# Antibody replacements against bacterial L-dopachrome isomerase

The target is a bacterial L-dopachrome isomerase: MPYLHVHTNVVVGNHTDFLTLCSQATAAALSKPESYVMVELSDQQSMLFAGSDMPLAFVELKSLGLTTGQTAALSKQISELLCEQLHIDPARIYIEFAAPERAMFGWKGGTF

Starting antibody Fv, with each chain numbered sequentially: VH: QVQLKQSDAELVKPGASVKISCKASGYIIALYSTHWVKQKPEQGLDWIGYILPLLGRIKYNEKFKDKVTLTADKSSSTASMHLNSLTSEDSAVYFCKRGTTGLGYWGQGTTLTVSS VL: DILMTQSHKFMSTSVGDRVSITCKASQDVSYLFAWYQQKPGRSPKVLIYSATSRYTGVPDRFTGSGSGTDFTLTISNVQSEDLTDYFCQQTDKDPLTFGVGTKLELK

Here is the predicted structure of the unmutated complex.
Amino acid sequence: MPYLHVHTNVVVGNHTDFLTLCSQATAAALSKPESYVMVELSDQQSMLFAGSDMPLAFVELKSLGLTTGQTAALSKQISELLCEQLHIDPARIYIEFAAPERAMFGWKGGTF
Amino acid sequence: QVQLKQSDAELVKPGASVKISCKASGYIIALYSTHWVKQKPEQGLDWIGYILPLLGRIKYNEKFKDKVTLTADKSSSTASMHLNSLTSEDSAVYFCKRGTTGLGYWGQGTTLTVSS
Amino acid sequence: DILMTQSHKFMSTSVGDRVSITCKASQDVSYLFAWYQQKPGRSPKVLIYSATSRYTGVPDRFTGSGSGTDFTLTISNVQSEDLTDYFCQQTDKDPLTFGVGTKLELK
């Protein structure tokens, strides 16, 4: 049950296109059905990194069963996507990965 | 591993058409833009355009708009460039690349020679 | 179209020296700018993207600087393998455009 949240100070020109790319890229990168993927964009945020407001992003990826063996490849894939789509230097992108415990993750009125 | 493998060199006559292919491996071609670049011997690089299959987006440099058609096929993981009405001015090395910045993912180049 | 001008087609240097290659954009392109290296018969290789960021595996002797319209690639401690072609590209506006290149050669 992947959830991707992109926080950025960049203005994203077409939200629907960006969210569509992120949804399918997340599903593909995790080998999971897109029907379980949730994507959120928070653009035009007030953000600093290293004292600079040049383009930047903070990304959260939560997924049941996410392993540390996957995260290096996911970091590269997500950073490259944001660089290509939003023109954000990968050196100004932080990504937090999380694998929730099934009992701590709810869906459809229950837990996993 | 991201790789782009282009079709072999072509020797063609003026007035003909040719298709140059770019097979992508290590990623889903529909999720990324594929750009095409022309390089004539001892000259600079000309950007031809790109295709982003998922969004149905195709853009051309105006100077190539009537010369070039870009396509992509997800099932074969292949982007293709069709060049029509060939002249000697079309003789060049053609590159495909993933993404605007090129992030290290270029095809090896395809040499096109148009000779009468 | 944004014209990318590299003022020198050829530059002479010696191994161990420091050299700076310049590129000027005819319009402000912010940080949407890259430097490439190309050896004869090979595909271009990105050295610097986003004006100042070294691509993975590029030696730290390659440094990109500048923003807006004026950009510089600096090679410190030049090595023999660095004696080849360098070109710039703006990635801001269609059509994407390249400089004509600078050949770095042995003095």

All structures and binding effects here are computed predictions, not measurements.

## Heavy Y32F + light Y49F + light T91M

Heavy Y32 rests against target E84, light Y49 meets target P90, and light T91 grazes target H87. What happens when all three become more hydrophobic?

Prediction: Predicted affinity increases over the start, making this mutant the current lead. Heavy F32 adds target L81, while light F49 adds target C83 and D89. Light M91 remains peripheral, and light S50 gains a hydrogen bond to the target H87 backbone. Losing the hydroxyls may let the rings settle closer, though no replacement can be credited alone.

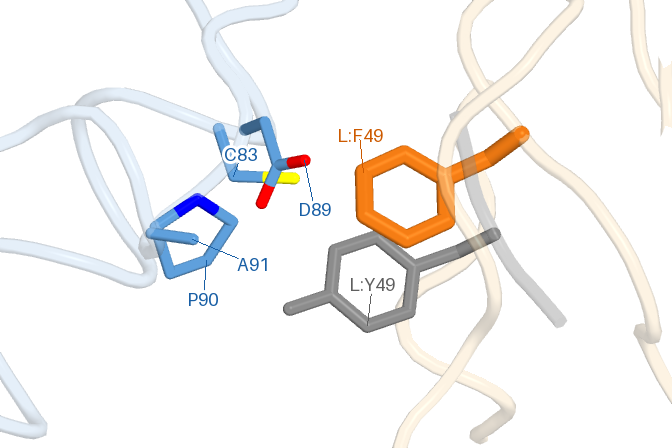
Light Y49F is shown with the old side chain gray, the new one orange, and target C83, D89, P90 and A91 blue. Here and below, any dashes link polar atoms that lie close in one sampled model; a bond that most other predictions lack is treated as absent in the text.

## Heavy R57G

Heavy R57 forms a salt bridge with target D17. What follows from removing its side chain?

Prediction: Predicted affinity decreases sharply. Glycine makes no stable contact, and the losses spread: heavy L52 leaves target L21, heavy L54 leaves target T20, and heavy R98 loses its bridge to target E84. The charge pair probably anchors this loop.

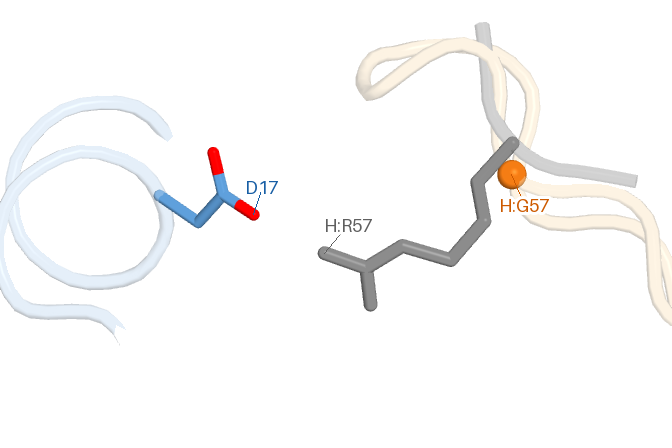
Heavy R57G is shown beside target D17.

## Heavy L54A + heavy Y105E

Heavy L54 lies against target T20, L21 and Q24, and heavy Y105 hydrogen-bonds to target E80. How do alanine and glutamate fare?

Prediction: The pair increases predicted affinity and joins the current lead. Heavy A54 hydrogen-bonds through its backbone to target Q24, while heavy E105 has no steady partner. Target E84 exchanges its bridge with heavy R98 for hydrogen bonds with heavy S33 and T100. The loops may sit more favorably, but either replacement could be responsible.

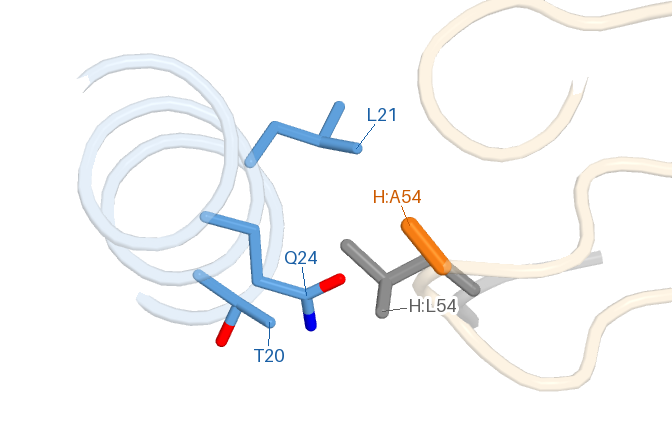
Heavy L54A appears with target T20, L21 and Q24.

## Heavy L55H

Heavy L55, in CDR-H2, covers D17, T20 and L21 on a target helix. What does histidine do here?

Prediction: A large decrease in predicted affinity follows. Histidine keeps those neighbors and hydrogen-bonds to the target D17 backbone, but light Y31 loses target H87 and light F49 loses target C83. A flat, polar ring may suit this patch poorly and shift the antibody.

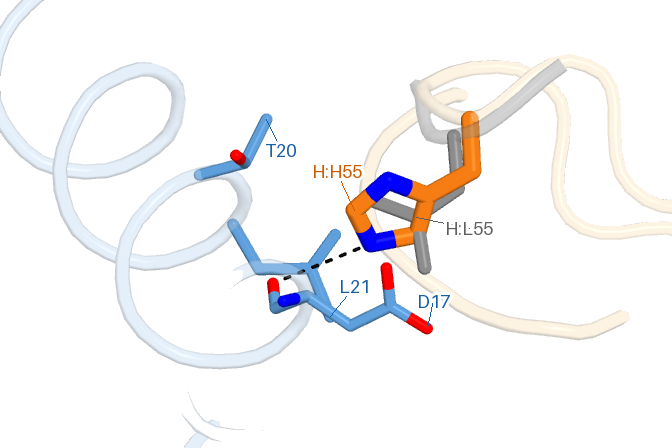
Heavy L55H is drawn against target D17, T20 and L21.

## Heavy L103I

Heavy L103, in CDR-H3, touches target E80 and E84. Does moving its branch point matter?

Prediction: Predicted affinity is essentially unchanged, so the current lead keeps leucine. Isoleucine adds target C83, and heavy T101 picks up target C83 and E84. These extra contacts bring no clear benefit.

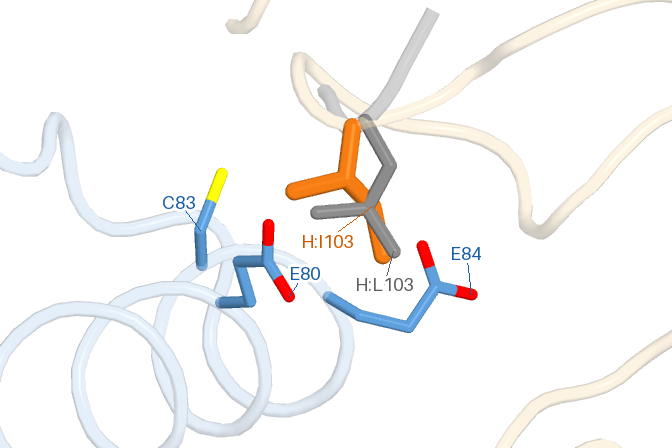
Heavy L103I appears beside target E80, C83 and E84.

## Heavy I28L + heavy R98Q + light Y31W

Heavy I28 skims target A28, and heavy R98 pairs with target E80. Light Y31 touches target P55 and H87 and hydrogen-bonds to the target L86 backbone. What comes of replacing them together?

Prediction: Predicted affinity decreases. Heavy L28 stays marginal, heavy Q98 loses the salt bridge, and light W31 keeps only target P55. Heavy L103 also parts from target E80 and E84. The missing charge pair is a plausible cause, though it is not tested alone.

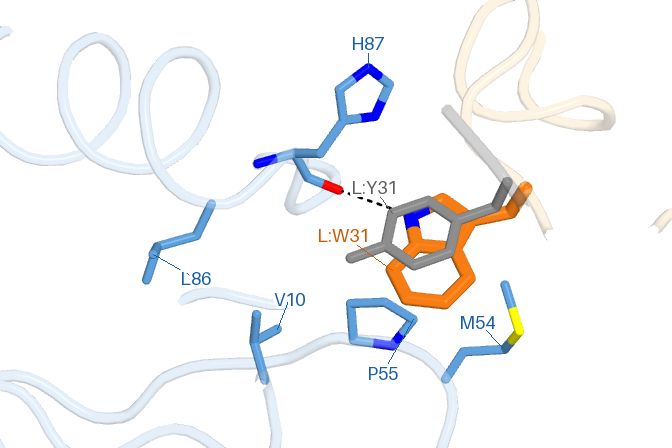
Light Y31W is shown among target V10, M54, P55, L86 and H87.

## Heavy L103F + light Y31D + light F49L

Heavy L103 meets target E80 and E84, light Y31 meets target P55, L86 and H87, and framework residue light F49 meets target C83, D89 and P90. How does this combination compare with the current lead?

Prediction: Predicted affinity holds about level, and the mutant is not adopted. Heavy F103 keeps its neighbors and light D31 hydrogen-bonds to target H87, but light L49, S50 and S53 lose their contacts. New backbone hydrogen bonds from heavy T101 and G102 to target E84 may compensate.

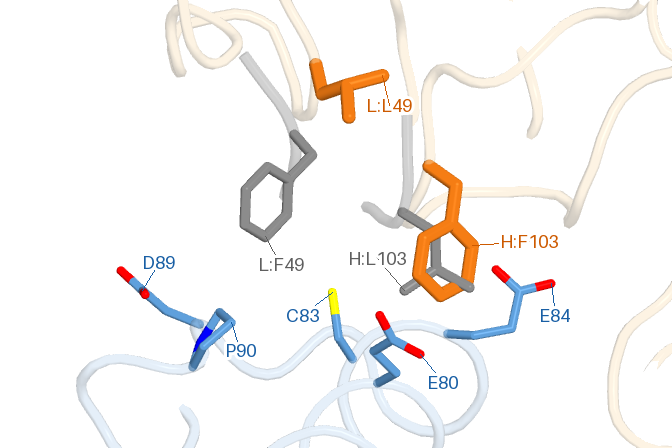
Heavy L103F and light F49L appear with target E80, C83, E84, D89 and P90.

## Heavy L55K + light Y31V + light S53H

Heavy L55 covers target D17, T20 and L21, light Y31 contacts target P55, L86 and H87, and light S53 hydrogen-bonds to target D89. What do lysine, valine and histidine bring?

Prediction: Predicted affinity decreases greatly. The antibody cannot be placed reliably, so contacts offer no explanation. A charge beside hydrophobic target L21 is one possible cost.

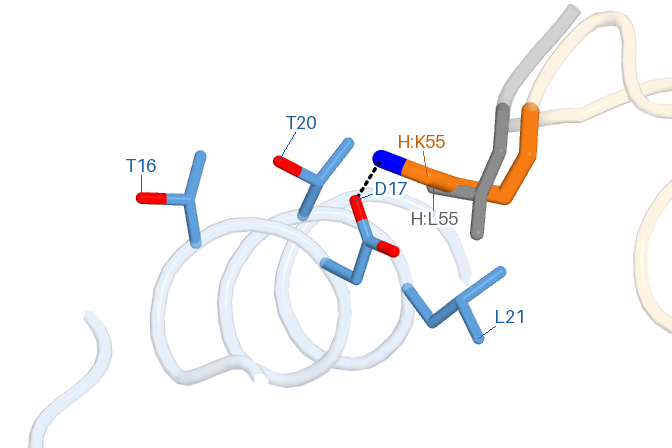
Heavy L55K is drawn with target T16, D17, T20 and L21.

## Heavy F32S + heavy L103N + light Y31A

Heavy F32 and L103 both touch target E80 and E84, with the ring also reaching target L81. Light Y31 contacts target P55, L86 and H87. How do smaller or more polar side chains perform?

Prediction: The result is a steep decrease in predicted affinity. Heavy S32 and N103 hydrogen-bond to target E84, while light A31 makes no lasting contact. The new bonds probably cannot repay the lost packing, since water competes for polar groups.

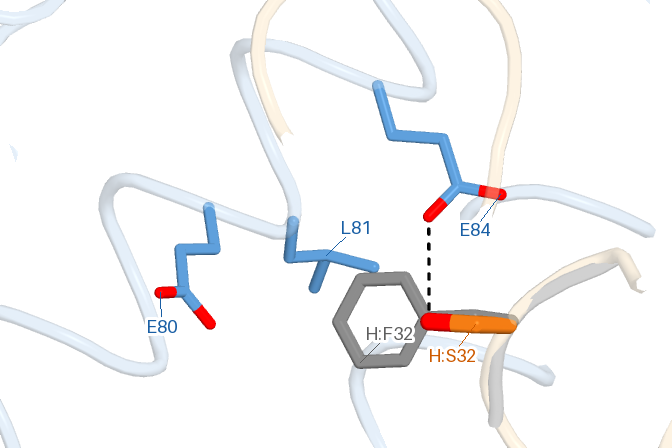
Heavy F32S is shown beside target E80, L81 and E84.

## Heavy F32G + heavy L103P

Heavy F32 and L103 sit on the target helix bearing E80 and E84. What if they become glycine and proline?

Prediction: This mutant decreases predicted affinity. Heavy G32 only brushes target E84, and heavy P103 disengages. Lost hydrophobic bulk is again a likely cause, though both replacements could also alter loop shape.

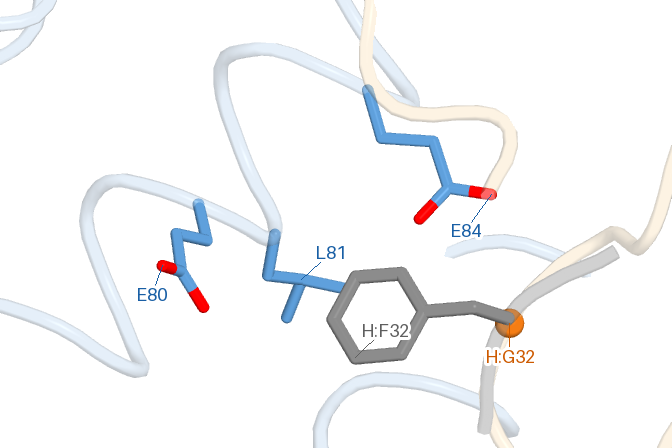
Heavy F32G appears with target E80, L81 and E84.

## Heavy G56D + heavy R57K + light D92S

Heavy R57 pairs with target D17, whereas heavy G56 and light D92 have no regular target partners. Where does this mutant land?

Prediction: Little changes in predicted affinity, and the current lead stays. Heavy K57 preserves the salt bridge and the other positions remain uninvolved, which likely explains the tie.

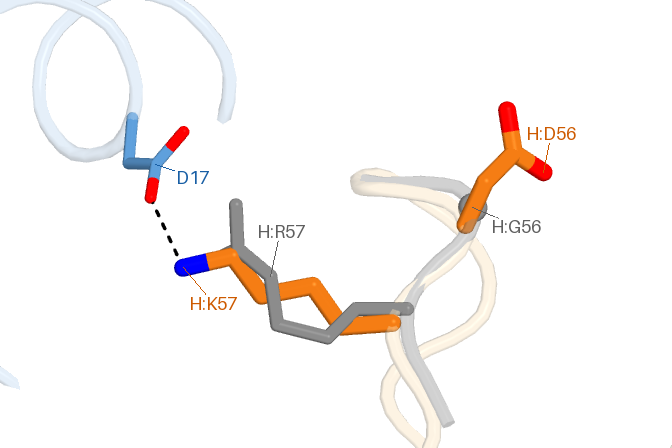
Heavy R57K and G56D are drawn with target D17.

## Light S53E

Light S53, in CDR-L2, touches and hydrogen-bonds to target D89. What is the effect of glutamate?

Prediction: Predicted affinity decreases. Light E53 puts a negative charge near target D89, and light F49 loses target C83 and P90. Repulsion probably pushes this edge of the interface apart.

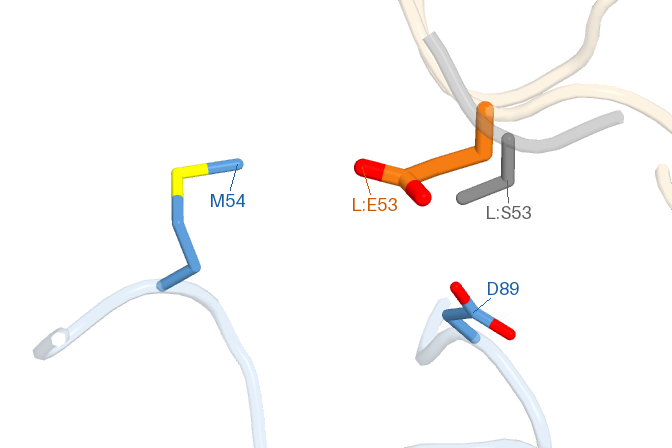
Light S53E is shown with target M54 and D89.

## Heavy T100R

Heavy T100, in CDR-H3, hydrogen-bonds to target E84 through both backbone and side chain. How does arginine compare?

Prediction: An increase in predicted affinity makes this the current lead. Heavy R100 keeps only the backbone bond. Heavy L103 gains target C83, and light M91 takes over packing against target H87 from light Y31, although heavy E105 now approaches the like-charged target E80. Positive charge may suit this acidic surface, but no new salt bridge appears.

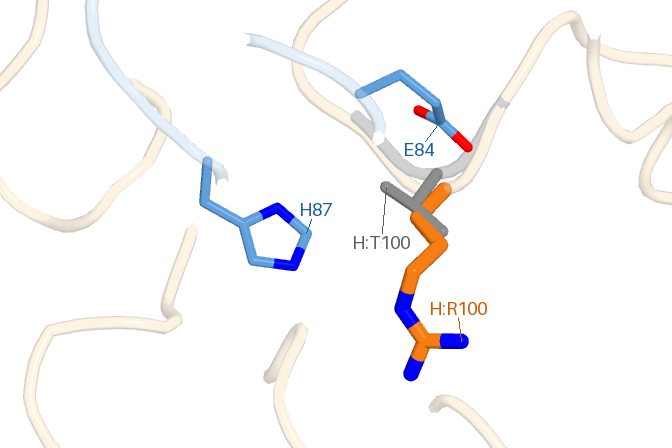
Heavy T100R appears beside target E84 and H87.

## Heavy L55I

Heavy L55 still covers target D17, T20 and L21. What happens with its isomer?

Prediction: Isoleucine decreases predicted affinity. It touches the same residues, so the contacts do not explain the difference. Branching nearer the backbone may fit less comfortably.

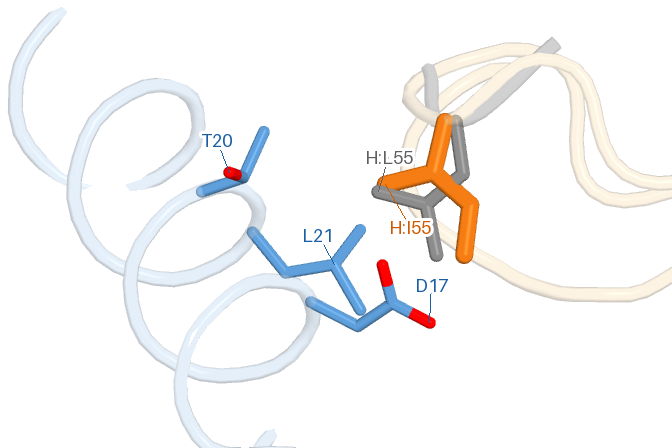
Heavy L55I is drawn against target D17, T20 and L21.

## Heavy R57K

Heavy R57 bridges to target D17. What does lysine do on its own?

Prediction: Predicted affinity stays about the same, and arginine is retained. Lysine forms the same bridge, suggesting that the charge matters more than which residue supplies it.

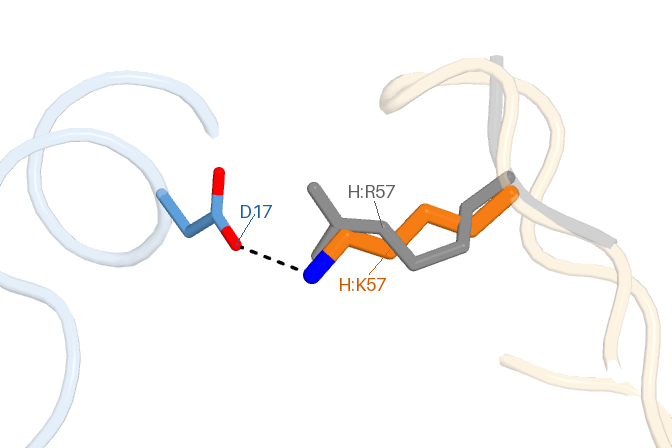
Heavy R57K is shown beside target D17.

## Heavy L55I + light Y31R + light S50V

Heavy L55 touches target D17, T20 and L21, light Y31 touches target P55, and light S50 hydrogen-bonds to the target H87 backbone. What is the joint effect of these replacements?

Prediction: Predicted affinity is roughly unchanged, and the current lead stands. Heavy I55 keeps its neighbors, light R31 meets target M54, and light V50 rests against target H87. Since heavy L55I alone is unfavorable, the light replacements may together offset it.

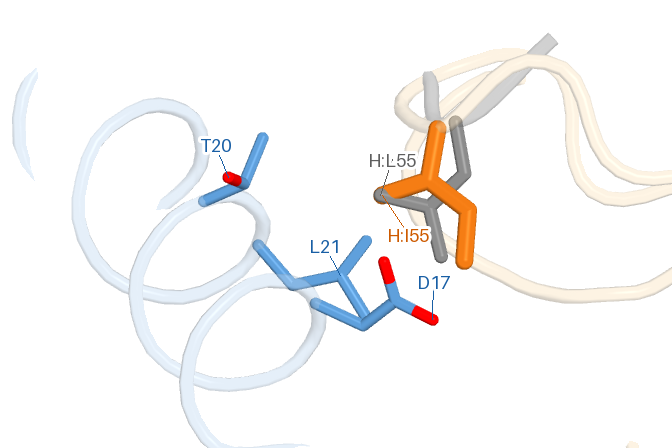
Heavy L55I appears with target D17, T20 and L21.

## What the target wants from a binder

The best design carries heavy Y32F + L54A + T100R + Y105E and light Y49F + T91M, with a large increase in predicted affinity over the start.

Its sequence is: VH: QVQLKQSDAELVKPGASVKISCKASGYIIALFSTHWVKQKPEQGLDWIGYILPALGRIKYNEKFKDKVTLTADKSSSTASMHLNSLTSEDSAVYFCKRGRTGLGEWGQGTTLTVSS VL: DILMTQSHKFMSTSVGDRVSITCKASQDVSYLFAWYQQKPGRSPKVLIFSATSRYTGVPDRFTGSGSGTDFTLTISNVQSEDLTDYFCQQMDKDPLTFGVGTKLELK

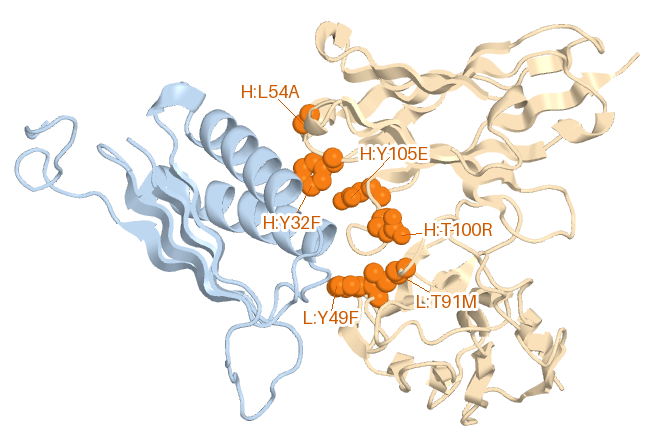
The whole final complex shows the target in pale blue and the binder in pale orange, with side chains that differ from the start as orange spheres.

Along the target helix spanning D17 to Q24, the predictions favor arginine or lysine at heavy 57 and leucine at heavy 55. Alanine suffices at heavy 54, where the backbone makes the contact.

Around target E80 to E84, they favor arginine at heavy 100. Combined replacements also point toward phenylalanine at heavy 32, a salt-bridging arginine at heavy 98, and a sizable hydrophobic side chain at heavy 103.

At the target loop spanning H87 to P90, the favored design uses phenylalanine at light 49 and a small hydrogen-bonding serine at light 53. Preferences at light 31 remain unresolved because it never changes alone.

The predictions argue against removing the positive partner of target D17, placing an acid beside target D89, or trading hydrophobic packing for polar contacts at heavy 32, 55 and 103.